The target is a DUF2237 domain-containing protein from Acinetobacter, or possibly one domain of it. Its binding site is built largely from loops, with some helix and strand residues, and mixes aromatic side chains with charged ones.

Target sequence: MSIHPDPNINRLNVLGEPLSSCCFDPITGYFRNGFCHTATTDLGQHTVCAQMTSEFLNYSQKVGNDLITPFPEAGFPGLKPGDFWCICVTRWVDAYQDGYAPPIKIQACHQAALSYVPLDVLMDYAV

Starting minibinder, 63 residues: QKKTLKEVLEEAFGRSDGPIKNYFMEKFEEAEKKGDKEKMKELADKAKKFIPEPLYDYLLENQ

The two are predicted to dock like this:
Amino acid sequence: MSIHPDPNINRLNVLGEPLSSCCFDPITGYFRNGFCHTATTDLGQHTVCAQMTSEFLNYSQKVGNDLITPFPEAGFPGLKPGDFWCICVTRWVDAYQDGYAPPIKIQACHQAALSYVPLDVLMDYAV
Amino acid sequence: QKKTLKEVLEEAFGRSDGPIKNYFMEKFEEAEKKGDKEKMKELADKAKKFIPEPLYDYLLENQ
Repeated sequence: MSIHPDPNINRLNVLGEPLSSCCFDPITGYFRNGFCHTATTDLGQHTVCAQMTSEFLNYSQKVGNDLITPFPEAGFPGLKPGDFWCICVTRWVDAYQDGYAPPIKIQACHQAALSYVPLDVLMDYAV
Repeated sequence: QKKTLKEVLEEAFGRSDGPIKNYFMEKFEEAEKKGDKEKMKELADKAKKFIPEPLYDYLLENQ
């Protein structure tokens, strides 16, 4: 299990500023350090800090990405509306295309997300 | 040509939370090494909420 972000990948957000923390309670991030840091080993590119809504959580469960049910064996706490969580950028894009995209903490979205989605789309969902 | 278990799991969990992926990679590999078909089925059932349905069916069929 990788416990460290890749030192060769920058730590800038989508605005070109230092990446802000996403959330520490519940503690999020592919590396469980509270930041949407990434690495080449993060194949899902968990670069979008999203605020969970009931609509997005239910949508994600339907499409095979259950974010609601706790899975303590792997340190996944289960999420509730209002929680912030680093999610896979293409999961966010799928939700956006289907009309269920949640709001995002723009300062906590890693710049690598821009390889998958334009900044102006993300800015429309900034909270 | 038949994909290895590791290849199937990497594809299945490609968009999953890192710790969740690592948990299942380890557990499936342990079960395969022991030839424990019942454990493989149990793990596949646990995994289905994190992976697409067709890949879940594929995992069940290929062990």

All structures and outcomes here are computed predictions, plausible but unverified by experiment.

At the start, binder loop residues 14 to 17 meet target R32, G44, H46 and the stretch from C88 to D94, while helices 2 and 3 lie against the region around target F71. Each mutant is made from, and compared with, the best design so far, which I call the template. Mutations always refer to the binder.

F50I replaces a helix 3 phenylalanine that rests on target F71. It is predicted to be neutral, so the template stays. Isoleucine leaves F71 and only grazes target G64, suggesting that this ring contact contributes little here.

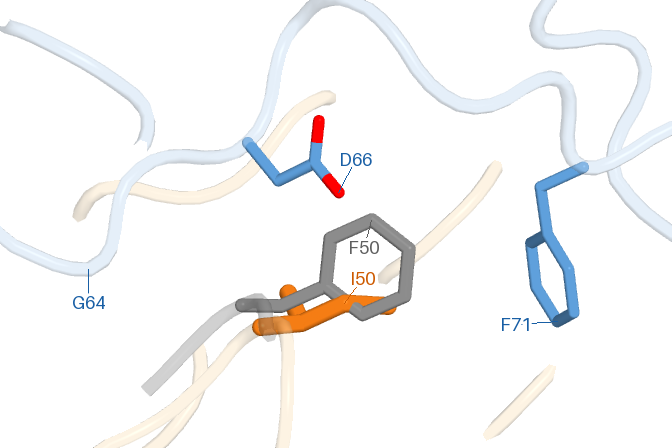
F50I beside target G64, D66 and F71, with the old side chain gray, the new one orange and target residues blue. The close-ups each come from a single predicted structure, whose polar contacts are dashed; some don't hold up in repeat predictions, and the text doesn't count them.

In G18Y+P19I+K46S+F50M, the original G18 and K46 brush target Y30 and E73, while P19 and F50 lie against target R32 and F71. The combination is computed to be unfavorable and is dropped. No reliable binding geometry emerges, so contacts cannot identify the cause.

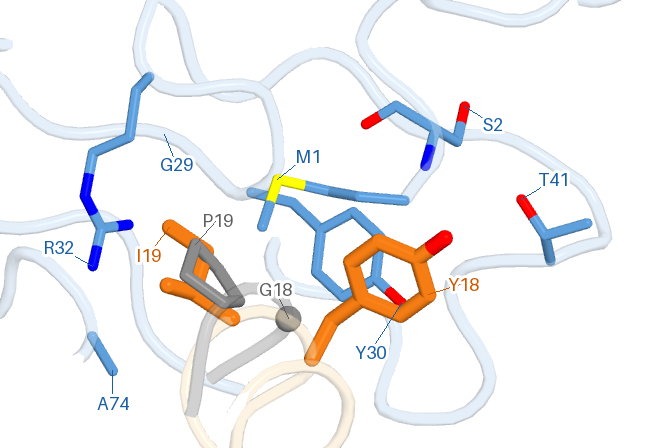
P19I and G18Y laid onto the template's pose, with target M1, S2, G29, Y30, R32, T41 and A74.

G14A adds a methyl group to a loop residue whose backbone hydrogen-bonds to that of target G44. Predicted affinity rises, and this becomes the template. The same bond persists, so the contacts do not explain the gain; alanine may make the loop less flexible.

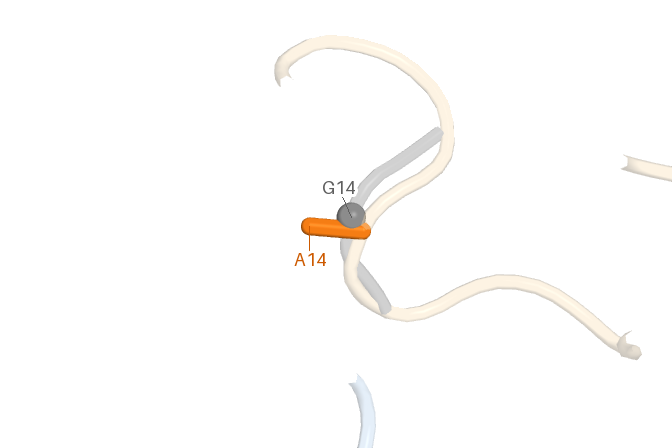
G14A, with no target residue near enough to draw.

G18P changes a helix 2 glycine lightly touching target Y30 and H46. The score is about level, and the mutant is not kept. Proline settles against both rings and binder D17 reaches target F76 and W85, but binder I20 leaves target A74, perhaps offsetting those gains.

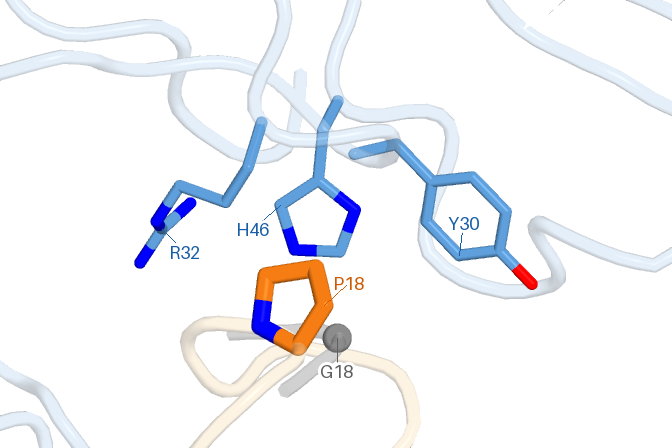
G18P with target Y30, R32 and H46.

R15H+Y23K alters both the loop and helix 2. R15 lies along target C88 and R91, hydrogen-bonds to T90 and forms a salt bridge with D94; Y23 covers target F71, E73 and A74. The pair is predicted to be strongly deleterious and is discarded. The binder cannot be placed with confidence. Histidine probably lacks the reach and charge for D94, and lysine lacks an aromatic face, but their effects are not separated.

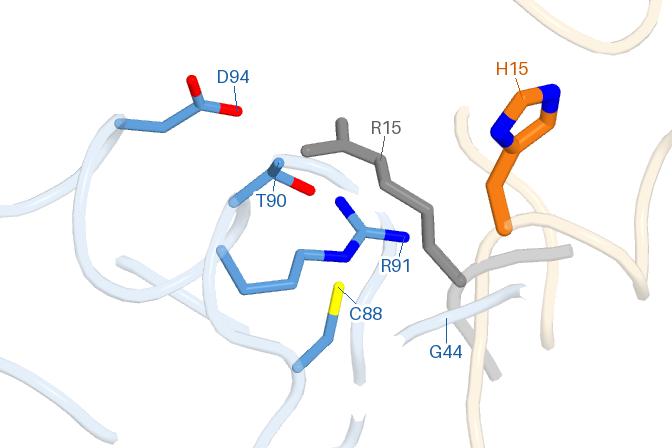
R15H superimposed on the template's pose, with target G44, C88, T90, R91 and D94.

S16A removes a hydroxyl from a loop residue that hydrogen-bonds through its backbone to target H46. Predicted affinity hardly moves, and the template stands. The bond survives, as expected when it needs no side chain, although binder K46 loses a salt bridge to target E73.

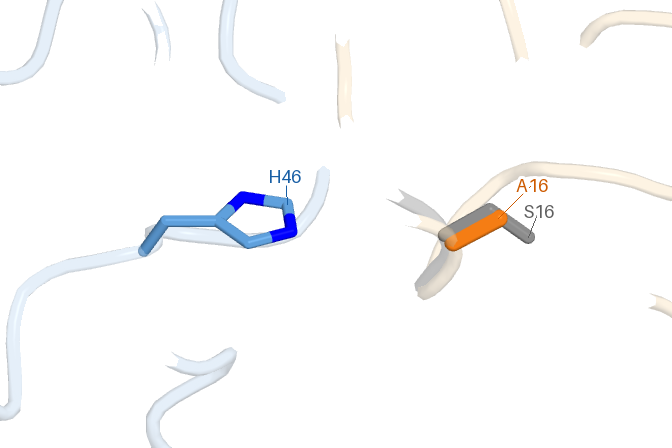
S16A next to target H46.

K2P+G18P+F50Y involves a lysine with no lasting target contact, the glycine near target Y30 and H46, and the phenylalanine on target F71. This mutant is superior by the score, and all three mutations carry forward. Y50 keeps F71 and adds target D66, plausibly because a ring with a polar tip suits that mixed surface. P18 again meets Y30 and H46, with D17 gaining target F76 and W85 and I20 losing target A74. Since G18P alone is neutral, the gain seems to need at least one of its companions.

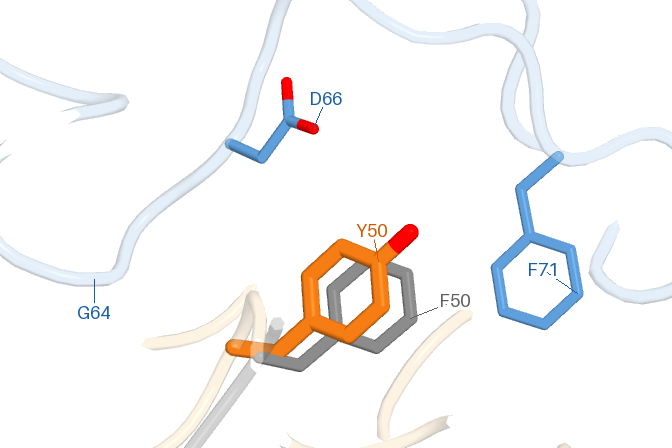
F50Y with target G64, D66 and F71.

P18Y puts a large aromatic where proline sits against target Y30 and H46. Predicted affinity falls sharply, so proline stays. Tyrosine retains Y30 but trades H46 for target M1 and I3, and binder D17 stops packing against target W85. The likely problem is too much bulk beside the binding loop, possibly compounded by losing proline's rigidity.

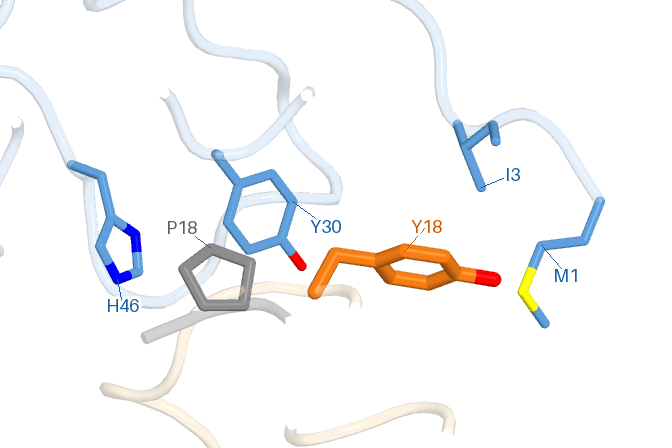
P18Y among target M1, I3, Y30 and H46.

R15K+F24L+K49N replaces the arginine bridging to target D94, a helix 2 ring on target F71, and a helix 3 lysine that holds target D66 by packing, a salt bridge and a backbone hydrogen bond. The result is computed to be highly unfavorable and is set aside. K15 has only a backbone hydrogen bond to target R91, while L24 and N49 disengage. Positive charge alone apparently cannot reproduce arginine's contacts, though any of these losses could matter.

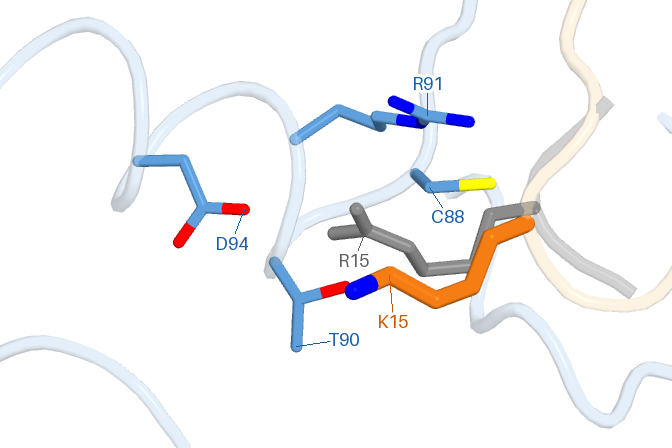
R15K facing target C88, T90, R91 and D94.

S16A+P19G changes the serine bonded to target H46 and the helix 2 proline leaning on target R32. The pair is predicted to be beneficial and becomes the template. A16 keeps the backbone bond, and G19 merely skims target R32 and A74. Contacts offer no clear explanation, though glycine might let the neighboring loop settle more comfortably.

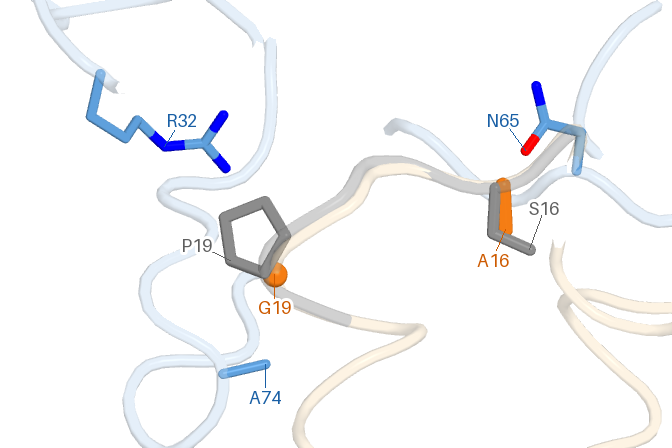
S16A and P19G with target R32, N65 and A74.

In A14M+R15L+Y23F+Y50M, the outgoing A14 touches target L43 and bonds to G44, R15 engages target T90 and D94, and both tyrosines contact target F71, with Y50 also on D66. The mutant is far inferior by the score and is not adopted. L15 still lies against target C88 and R91 but makes no polar bonds. The G44 bond disappears, M50 leaves D66, and binder K49 loses its backbone bond there. F23 preserves its packing, so the lost polar interactions are the likelier cause.

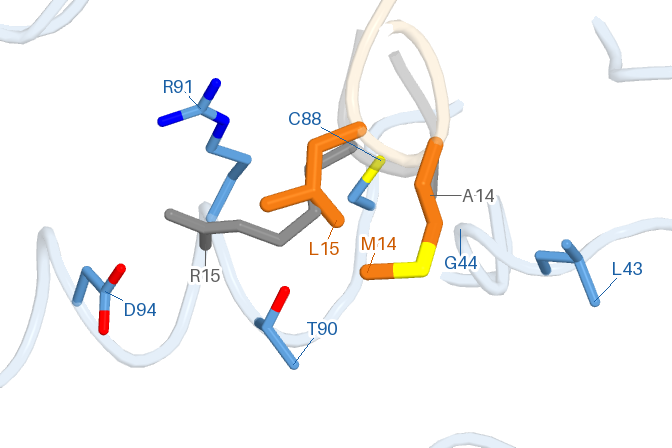
R15L and A14M with target L43, G44, C88, T90, R91 and D94.

K21A+N22D+M25V+E29V changes helix 2 positions with no persistent target contact, apart from K21 grazing target T41. The set is computed to be favorable, and all four mutations join the template. None of the new residues engages the target, and A14 even loses its bond to target G44. The contacts leave this gain unexplained; a more negative net charge or altered helix packing might contribute.

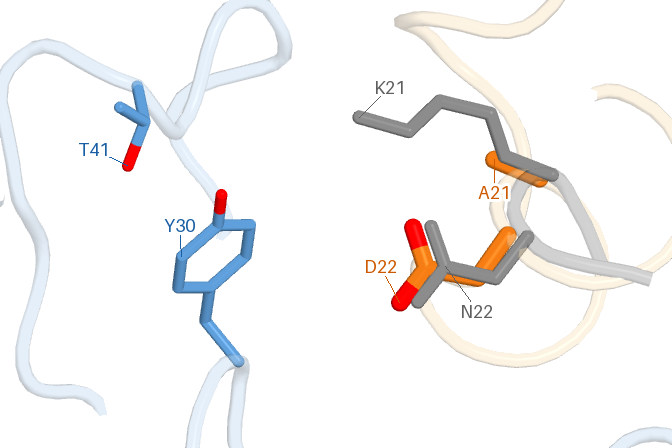
K21A and N22D with target Y30 and T41.

Y23F+F24M+K49M+Y50E alters the aromatics gathered around target F71 and the lysine on target D66. Predicted affinity falls, leaving the template unchanged. F23 and M24 retain their contacts and binder K46 gains F71, but M49 only brushes target G64 and E50 disengages. Losing the hold on D66, with a new acid nearby, is a plausible cause.

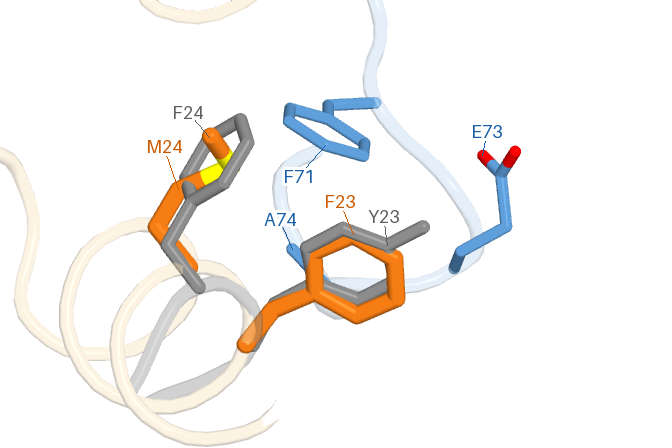
Y23F and F24M beside target F71, E73 and A74.

P54S+Y58R changes helix 4 residues that have no stable contact with the target. It is predicted to be neutral and is not retained. The replacements also stay off the interface, which fits the lack of effect.

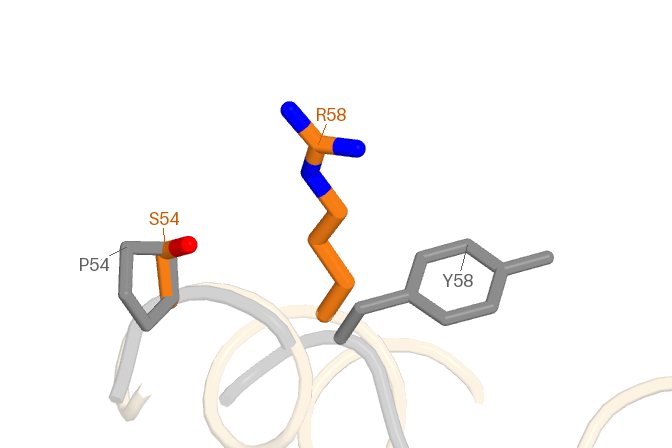
P54S and Y58R, with no target residue close enough to show.

E11A+A14H+A16G+Y50D replaces a helix 1 glutamate skimming target L43, the loop alanines at target L43 and H46, and the tyrosine on target D66 and F71. Predicted affinity drops steeply, and the template is kept. A11 loses touch, H14 makes only glancing contacts, and G16 keeps its backbone bond. D50 forms a salt bridge with target R91, but the tyrosine's packing is gone and binder K49 releases D66. The new ion pair seemingly cannot make up for the losses.

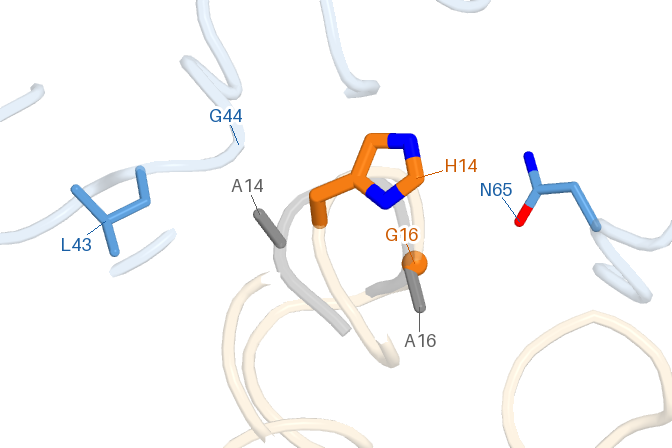
A14H and A16G with target L43, G44 and N65.

K48R swaps basic residues at a helix 3 position without a regular target partner. By the score it is a tie, so lysine remains. Arginine finds no partner either, and a new contact between binder D22 and target M1 brings no evident benefit.

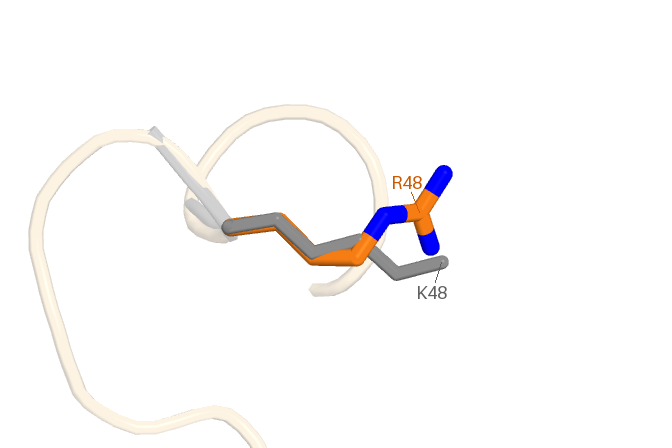
K48R, with no target residue within drawing range.

E11M+R15D+A16P+Y23E changes the glutamate near target L43, the arginine paired with target D94, the alanine bonded to target H46 and the tyrosine over target F71, E73 and A74. It is predicted to be severely deleterious and is rejected. With no trustworthy pose, the reasons are conjectural: the new acids could repel D94 and E73, and proline could disrupt the backbone bond to H46.

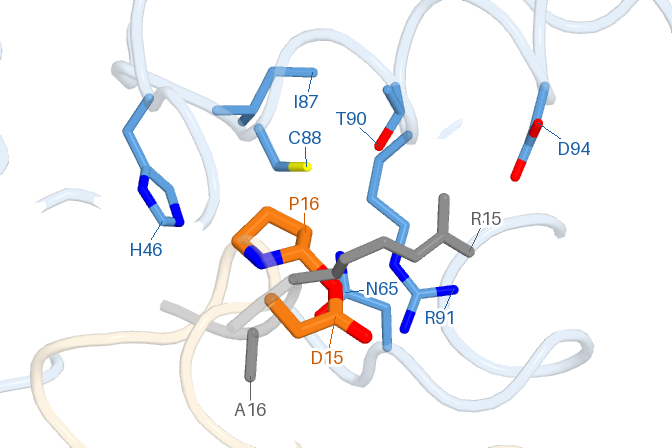
R15D and A16P overlaid on the template's pose, with target H46, N65, I87, C88, T90, R91 and D94.

The best design overall is K2P+G14A+S16A+G18P+P19G+K21A+N22D+M25V+E29V+F50Y. It is far superior to the start by the score, and its interface is predicted with confidence.

Final sequence: QPKTLKEVLEEAFARADPGIADYFVEKFVEAEKKGDKEKMKELADKAKKYIPEPLYDYLLENQ

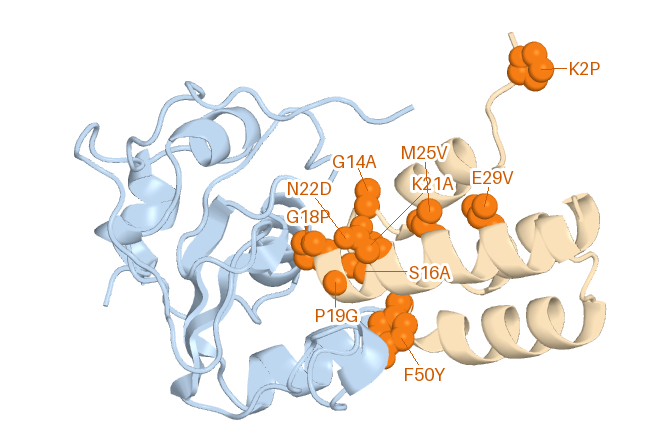
The final complex, with the target pale blue, the binder pale orange and side chains that differ from the start as orange spheres.

For this target, the predictions favor a binder loop with arginine at 15, reaching target T90 and D94, flanked by small alanines: A14 against target L43, and A16 bonding through its backbone to target H46. Binder D17, never mutated here, supplies an acid for target R32 and a hydrogen bond to W85. A compact proline at 18 fits against target Y30 and H46, followed by glycine at 19. Target F71 is surrounded by the binder's hydrophobic I20 and aromatic Y23, F24 and Y50, while K49 and Y50 hold target D66.

The clearest thing to avoid is a bulky ring such as tyrosine at 18. The predictions also disfavor every mutant that replaces R15, enlarges A14, replaces K49 or puts an acid at 23 or 50, although each of those warnings rests on combined mutations.